Target, a DUF6883 domain-containing protein from Methylobacterium: MNPAKIVGYLLNLHHALGGPKAQFFLAFGFSVSDPETLGRAILDHAVPDHFAGRVVGKAGDIRLVYAGPIRTPDGRNPRIRTVWLAEAHNTARFITAYPDR

Starting minibinder: MSREAKVENGKLILYSEEDNYLIVMDEKKVKERFPEMYKALLEVIDEFNKAEESGDEEKAAILFDELVDPFYQIDTELALAELN

Backbone model:
Amino acid sequence: MNPAKIVGYLLNLHHALGGPKAQFFLAFGFSVSDPETLGRAILDHAVPDHFAGRVVGKAGDIRLVYAGPIRTPDGRNPRIRTVWLAEAHNTARFITAYPDR
Amino acid sequence: MSREAKVENGKLILYSEEDNYLIVMDEKKVKERFPEMYKALLEVIDEFNKAEESGDEEKAAILFDELVDPFYQIDTELALAELN
């Protein structure tokens, strides 16, 4: 997980695009001082029990969508979606995470 | 160019040859379904293109990476809605 994306985007309240996501994650107990906790929670969210499907984009890209509770420091574990871009050799790259409301 | 983020002919476009990004979204649909994100997208797209034009490669790269997230979020949600 890229720490710069976590601190600079997902946990940055002042980012024009990422601010609402930062408001969400910080409200559930994640912290800029411990970005690895959010990074691990996102990785742990993409488990088989959360698999919600494959979406093929118009350009032919394959996206793996996971939906389910994310483990949060405050224990409320809200429902989110994570989206991953499928790559060669059965790997996937994290792209985005957001509330599933 | 090896990357682009723009509004052209009623489409919101994100393209990167190196990272294999290609997203083309209908601008009106994005504005209707995600009005707050749409407004923020236009602002960051404008900042990205200004950085590109001024030759500020570091700023342009940061802004482009930040655009990837909302483009994929919106496009994926639009695609999921069409499956209903």

The site spanned target helical residues K5, Y9 and K21, a target loop carrying H15, A16 and L17, and target strands bearing V55, R63, R81, R93 and Y98. Binder helix 3 reached all three regions, helix 2 rested against target L17, and binder D19 and Y21 met target R93. Below, target residues are always labelled as such, and all others belong to the binder. All structures and outcomes were computed, not measured, and real binding may differ.

## Mutant 1: I23V and A40F

With I23V and A40F installed, the binder was predicted to be inferior to the starting design, which remained the baseline. Position 23, on strand 3, only grazed target R63 either way. On helix 2, F40 lay against target L17 as alanine had, but L41 lost its contact there, suggesting that the ring crowded the loop.

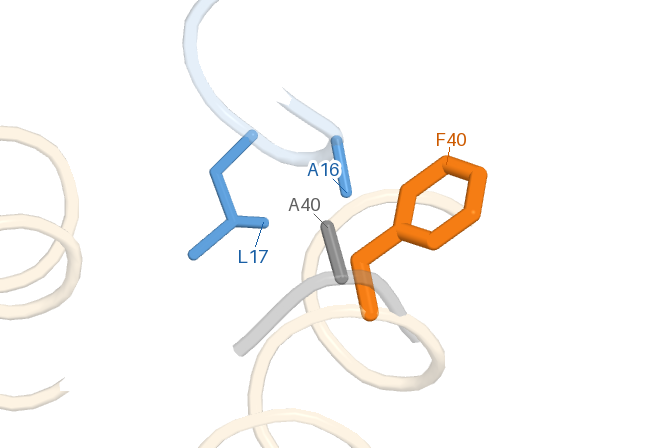
A40F beside target A16 and L17, with the old side chain in gray, the new one in orange and target residues in blue. Throughout, dashed lines are the polar contacts of just the one model drawn; a bond that most other predictions lack is treated as absent in the text.

## Mutant 2: E4K and A40G

E4K with A40G improved predicted target engagement, and both entered the baseline. Position 4, on strand 1, made no lasting target contact before or after. Removing the methyl group at position 40 left only light contact with target A16 and L17, while D69 gained a hydrogen bond to target Y9. Glycine may have given the loop room to settle.

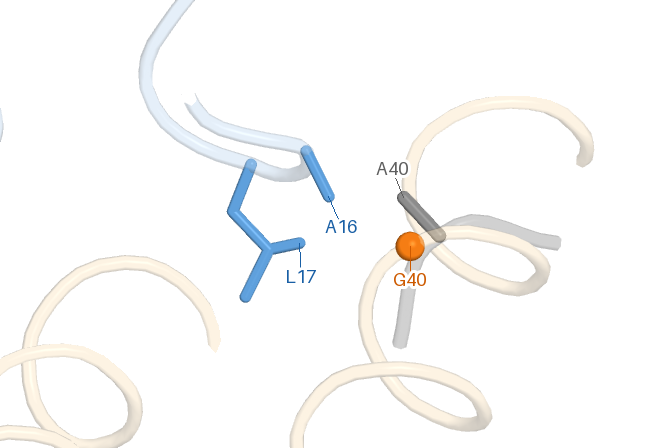
A40G beside target A16 and L17.

## Mutant 3: I62F and D65E

I62F with D65E amounted to a downgrade in modelled binding and was dropped. Neither helix 3 position held a steady target contact in either form. The hydrogen bond from D69 to target Y9 disappeared, so the harm may have been indirect.

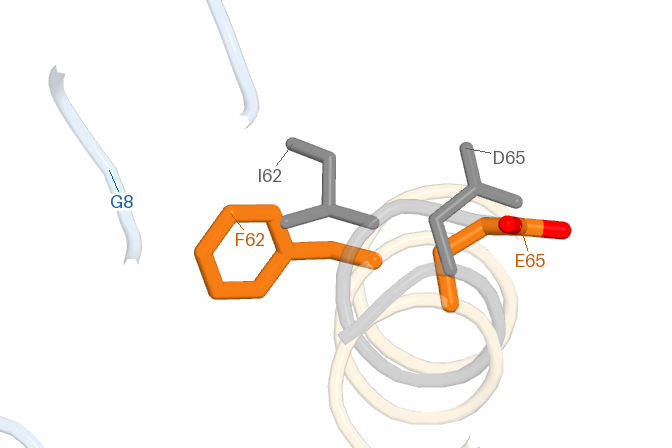
D65E and I62F with target G8.

## Mutant 4: D75E and T76V

When D75E and T76V were introduced, predicted binding weakened greatly, and the baseline stood. On helix 3, E75 preserved the salt bridge to target R63. V76 exchanged threonine's hydrogen bond to that arginine for packing against target V55, R63, V65 and V83. Added packing may have been a poor substitute for the hydroxyl, although the longer acid could also have been responsible.

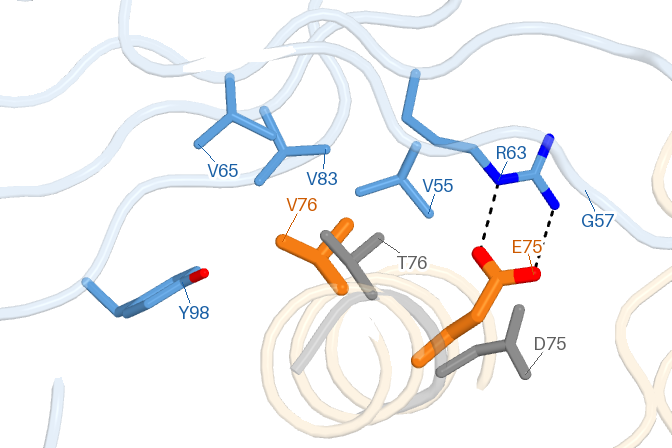
T76V and D75E among target V55, R63, V65 and V83.

## Mutant 5: E66I and L80S

Next came E66I with L80S, which hurt computed binding and was set aside. On helix 3, I66 still rested against target Y9 and H15 but could not hydrogen-bond to the histidine as glutamate had. S80 barely reached target V55, where leucine had packed, and E77 lost its salt bridge to target R81. Either mutation could have been costly.

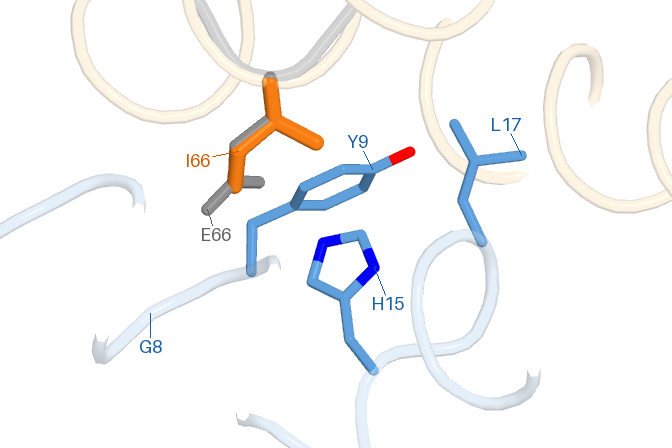
E66I with target G8, Y9, H15 and L17.

## Mutant 6: I62F

Introduced alone into the baseline, I62F produced a predicted loss in binding and was not kept. The ring brushed target H15, whereas isoleucine had made no steady contact. D69 again lost its hydrogen bond to target Y9, showing that this change did not require D65E.

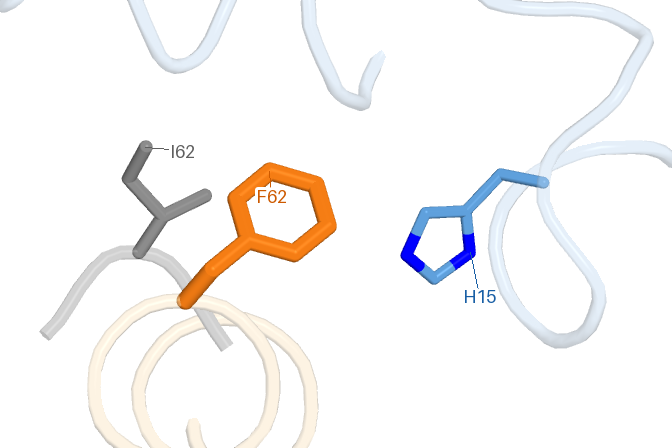
I62F beside target H15.

## Mutant 7: I62F and P70G

With I62F and P70G installed, the binder was predicted to be superior, and both joined the baseline. On helix 3, P70 had packed against target L17, whereas G70 only skimmed target Y9 and L17. F62 now met target A4, M37 met target L17, E43 met target A16, and D65 formed a salt bridge with target K5, although V44 loosened from target L17.

Since I62F alone had hurt, P70G made the difference in this pairing. Removing the rigid proline ring may have let the helix seat differently.

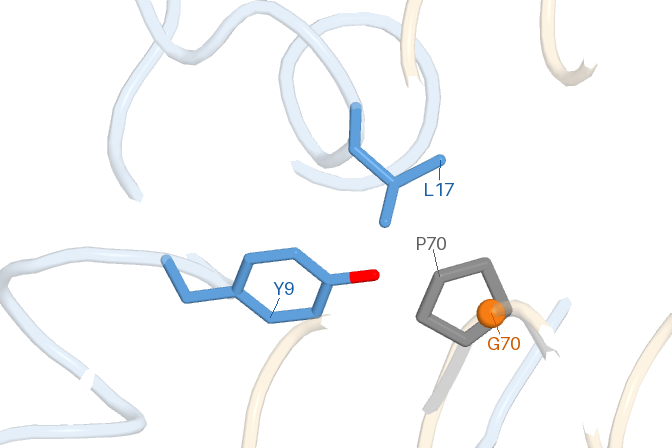
P70G beside target Y9 and L17.

## Mutant 8: Y21E and L80V

Y21E with L80V sharply reduced predicted engagement and was discarded. On strand 3, Y21 had packed against target L85 and R93 and hydrogen-bonded to the arginine, while E21 offered only a salt bridge to it. V80 lost leucine's contact with target V55 and just grazed target R81. The new charge pair apparently could not repay the lost packing.

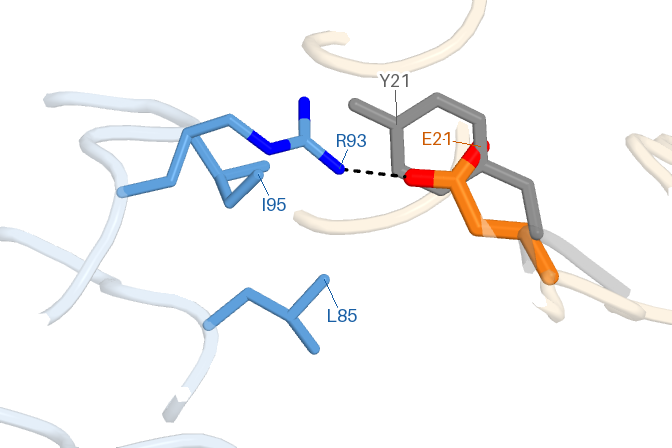
Y21E with target L85, R93 and I95.

## Mutant 9: E36P and G70N

E36P with G70N was a large downgrade in modelled binding, so the baseline held. P36 lost glutamate's faint contact with target P20. N70 hydrogen-bonded to target Y9 and pressed on target L17, but M37 and E43 lost their packing on the target loop. Proline may have disturbed helix 2, or asparagine may have filled space the loop needed.

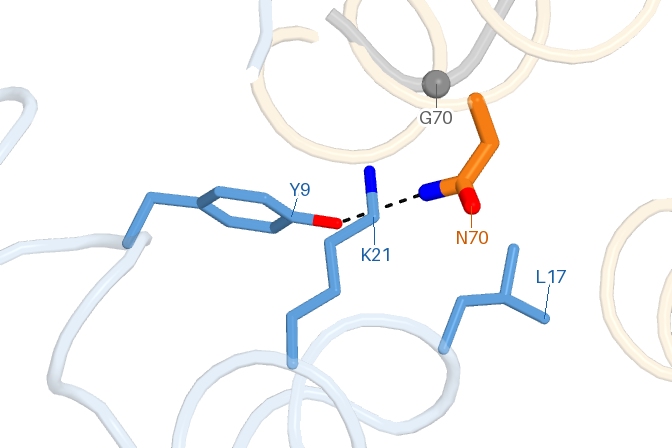
G70N with target Y9, L17 and K21.

## Mutant 10: L22F and D65N

When L22F and D65N were introduced, predicted binding weakened, and neither was kept. Position 22, on strand 3, lay against target A59 with either side chain. Neutral N65 gave up the salt bridge to target K5 and barely reached it, a plausible cost that could not be separated from the effect of F22.

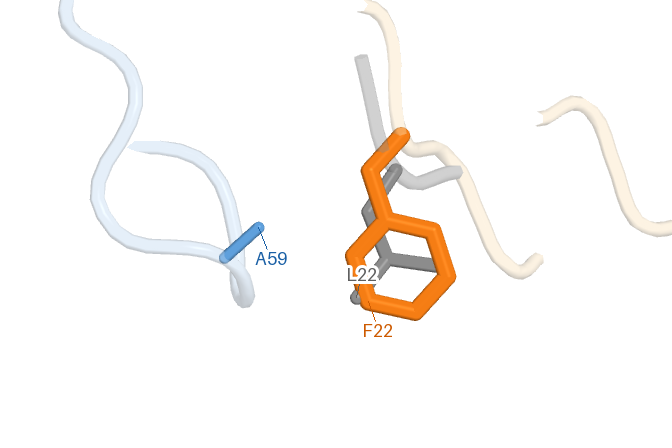
L22F beside target A59.

## Mutant 11: E43I

E43I made essentially no difference to computed binding, and the baseline retained glutamate. Both side chains packed from helix 2 against target A16, suggesting that this contact depended on side-chain carbons more than on negative charge.

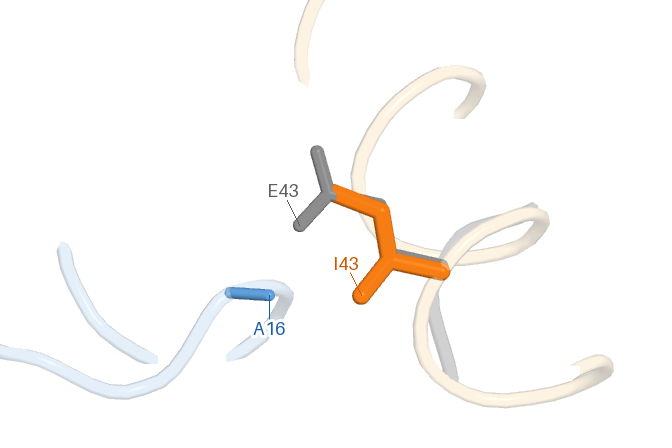
E43I beside target A16.

## Mutant 12: E43R

Introduced into the baseline, E43R produced a large predicted loss in binding and was rejected. Arginine left target A16 and found no steady partner. The salt bridge from D65 to target K5 and the packing of V68 on target I95 also vanished. A long, positive side chain seemed unable to sit where glutamate and isoleucine had fitted.

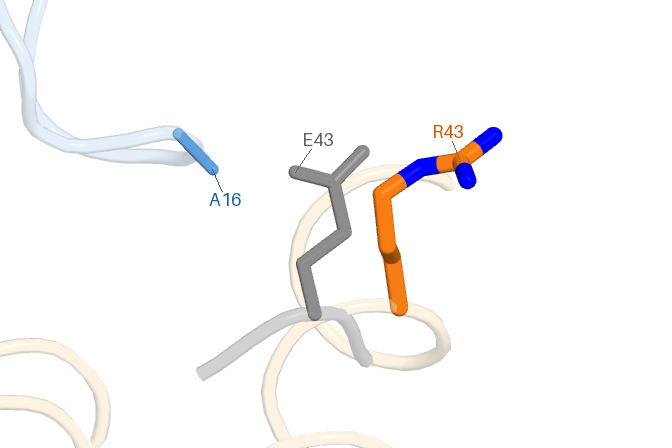
E43R with target A16.

## Mutant 13: D19N

With D19N installed, the binder was predicted to be inferior, and aspartate stayed. This loop residue had held target R93 through a salt bridge and a backbone hydrogen bond. Asparagine, similar in size but uncharged, lost both, which probably accounted for the decline.

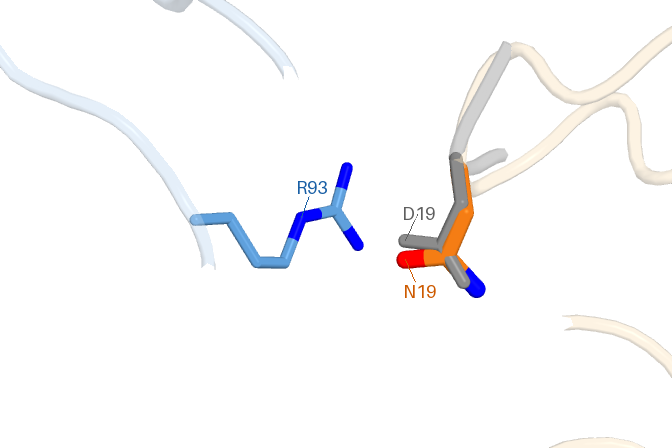
D19N beside target R93.

## Mutant 14: L22V and V44D

L22V with V44D reduced predicted engagement and was not adopted. V22 kept the contact with target A59. On helix 2, D44 pressed against target L17, where valine had only brushed the loop, while M37 lost that leucine and D65 lost its salt bridge to target K5. Placing a charge against a hydrophobic residue may have been unfavorable, though V44D was not tested alone.

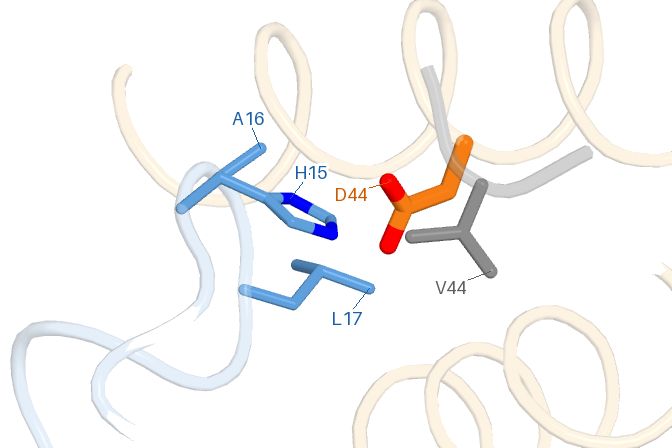
V44D with target H15, A16 and L17.

## Mutant 15: G40A

G40A was a major downgrade in modelled binding, so glycine remained. The restored methyl group packed against target L17, but E43 came away from target A16, Y21 from target L85 and F62 from target A4. This single reversion suggested that even a small side chain here shifted the binder, and it supported A40G as the useful part of mutant 2.

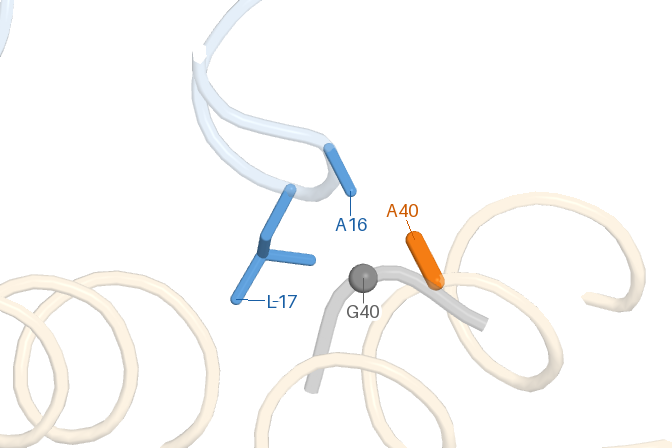
G40A beside target A16 and L17.

## Mutant 16: G40Y and D75S

When G40Y and D75S were introduced, predicted binding fell steeply, and the baseline stood. Y40 leaned on target A16 and L17, which glycine had only skimmed, and the same contacts were lost as with alanine. S75 replaced the salt bridge to target R63 with a hydrogen bond. Crowding at position 40 fitted the earlier mutants, but the lost charge may have contributed.

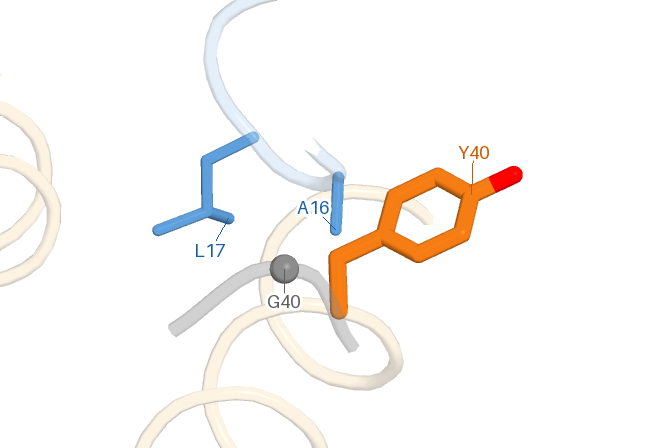
G40Y beside target A16 and L17.

## Mutant 17: L41F

L41F badly hurt computed binding and was dropped. Both side chains packed from helix 2 against target L17, but with phenylalanine, E43 lost target A16, F62 moved from target A4 to target H15, and D65 lost its salt bridge to target K5. The larger ring probably displaced the binder around the loop.

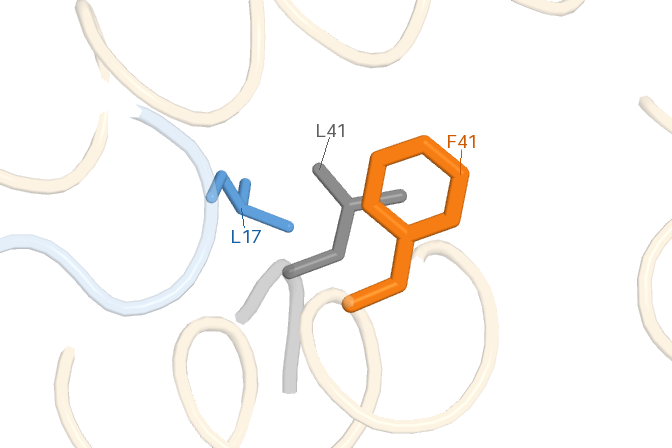
L41F beside target L17.

## Mutant 18: D19F

Introduced into the baseline, D19F produced no net change in predicted binding and was not carried forward. Unlike asparagine, phenylalanine preserved the backbone hydrogen bond to target R93. Its ring also lay against the arginine, apparently making up for the missing salt bridge.

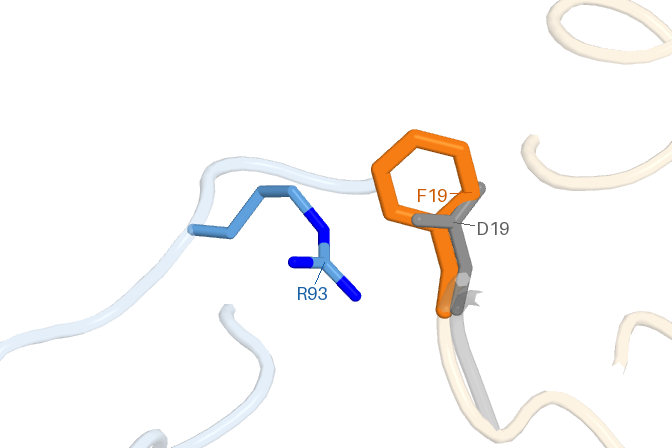
D19F beside target R93.

## Mutant 19: E66S

With E66S installed, the binder was predicted to be superior and became the baseline. Serine stopped packing on target H15 but kept the hydrogen bond to it and the contact with target Y9. F62, one helical turn away, now nestled against target G8, Y9 and H15, while D69 lost its packing on target K5. The shorter side chain may have made room for the ring while preserving a bond that isoleucine could not form.

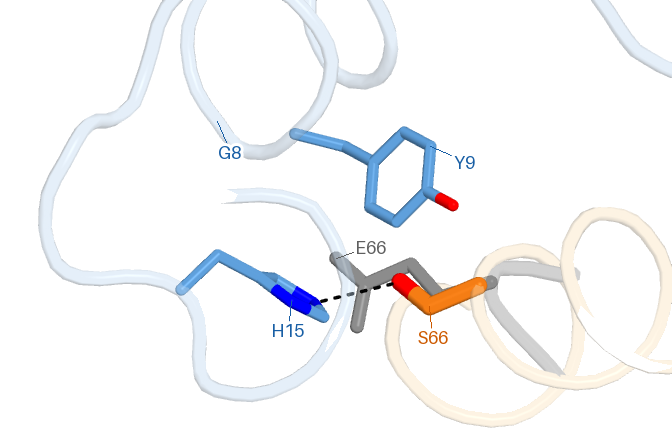
E66S with target G8, Y9 and H15.

## Final design

Mutant 19 was the best overall. It carried E4K, A40G, I62F, E66S and P70G, and was predicted to bind far better than the starting design, with a confidently modelled interface.

Final sequence: MSRKAKVENGKLILYSEEDNYLIVMDEKKVKERFPEMYKGLLEVIDEFNKAEESGDEEKAAFLFDSLVDGFYQIDTELALAELN

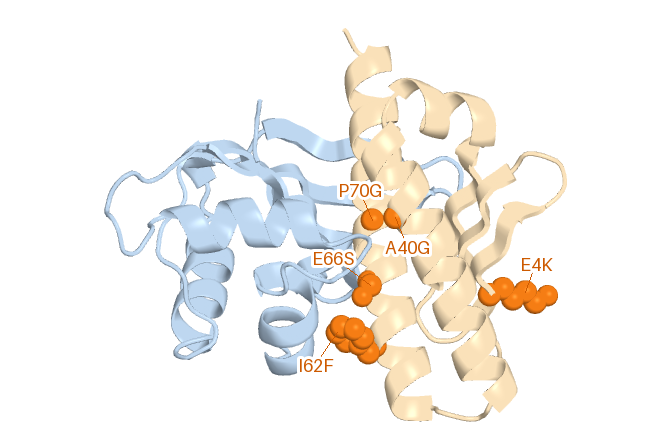
The final complex, with the target in pale blue, the binder in pale orange and side chains that differ from the start as orange spheres.

## What the target wanted

The predictions favored a helix 3 that met the target's basic residues with acids: D65 at target K5, D69 at target K5 and K21, D75 at target R63, and E77 at target R81. Q73 and T76 added hydrogen bonds, while V68, Y72 and L80 covered the target strands. None of these was mutated alone, so their individual weights remained uncertain. At target R93, the favored arrangement was aromatic Y21 plus a residue at position 19 that kept the backbone hydrogen bond and either paired with or packed against the arginine.

Around target Y9 and the target loop from H15 to L17, the predictions favored leaving room: glycine at positions 40 and 70, and a small hydrogen-bonding residue at 66 beside F62. M37 and L41 supplied hydrophobic contact with target L17, and either glutamate or isoleucine at 43 suited target A16. The clearest things to avoid were a side chain at 40, phenylalanine at 41, arginine at 43, asparagine at 19, and F62 while proline remained at 70.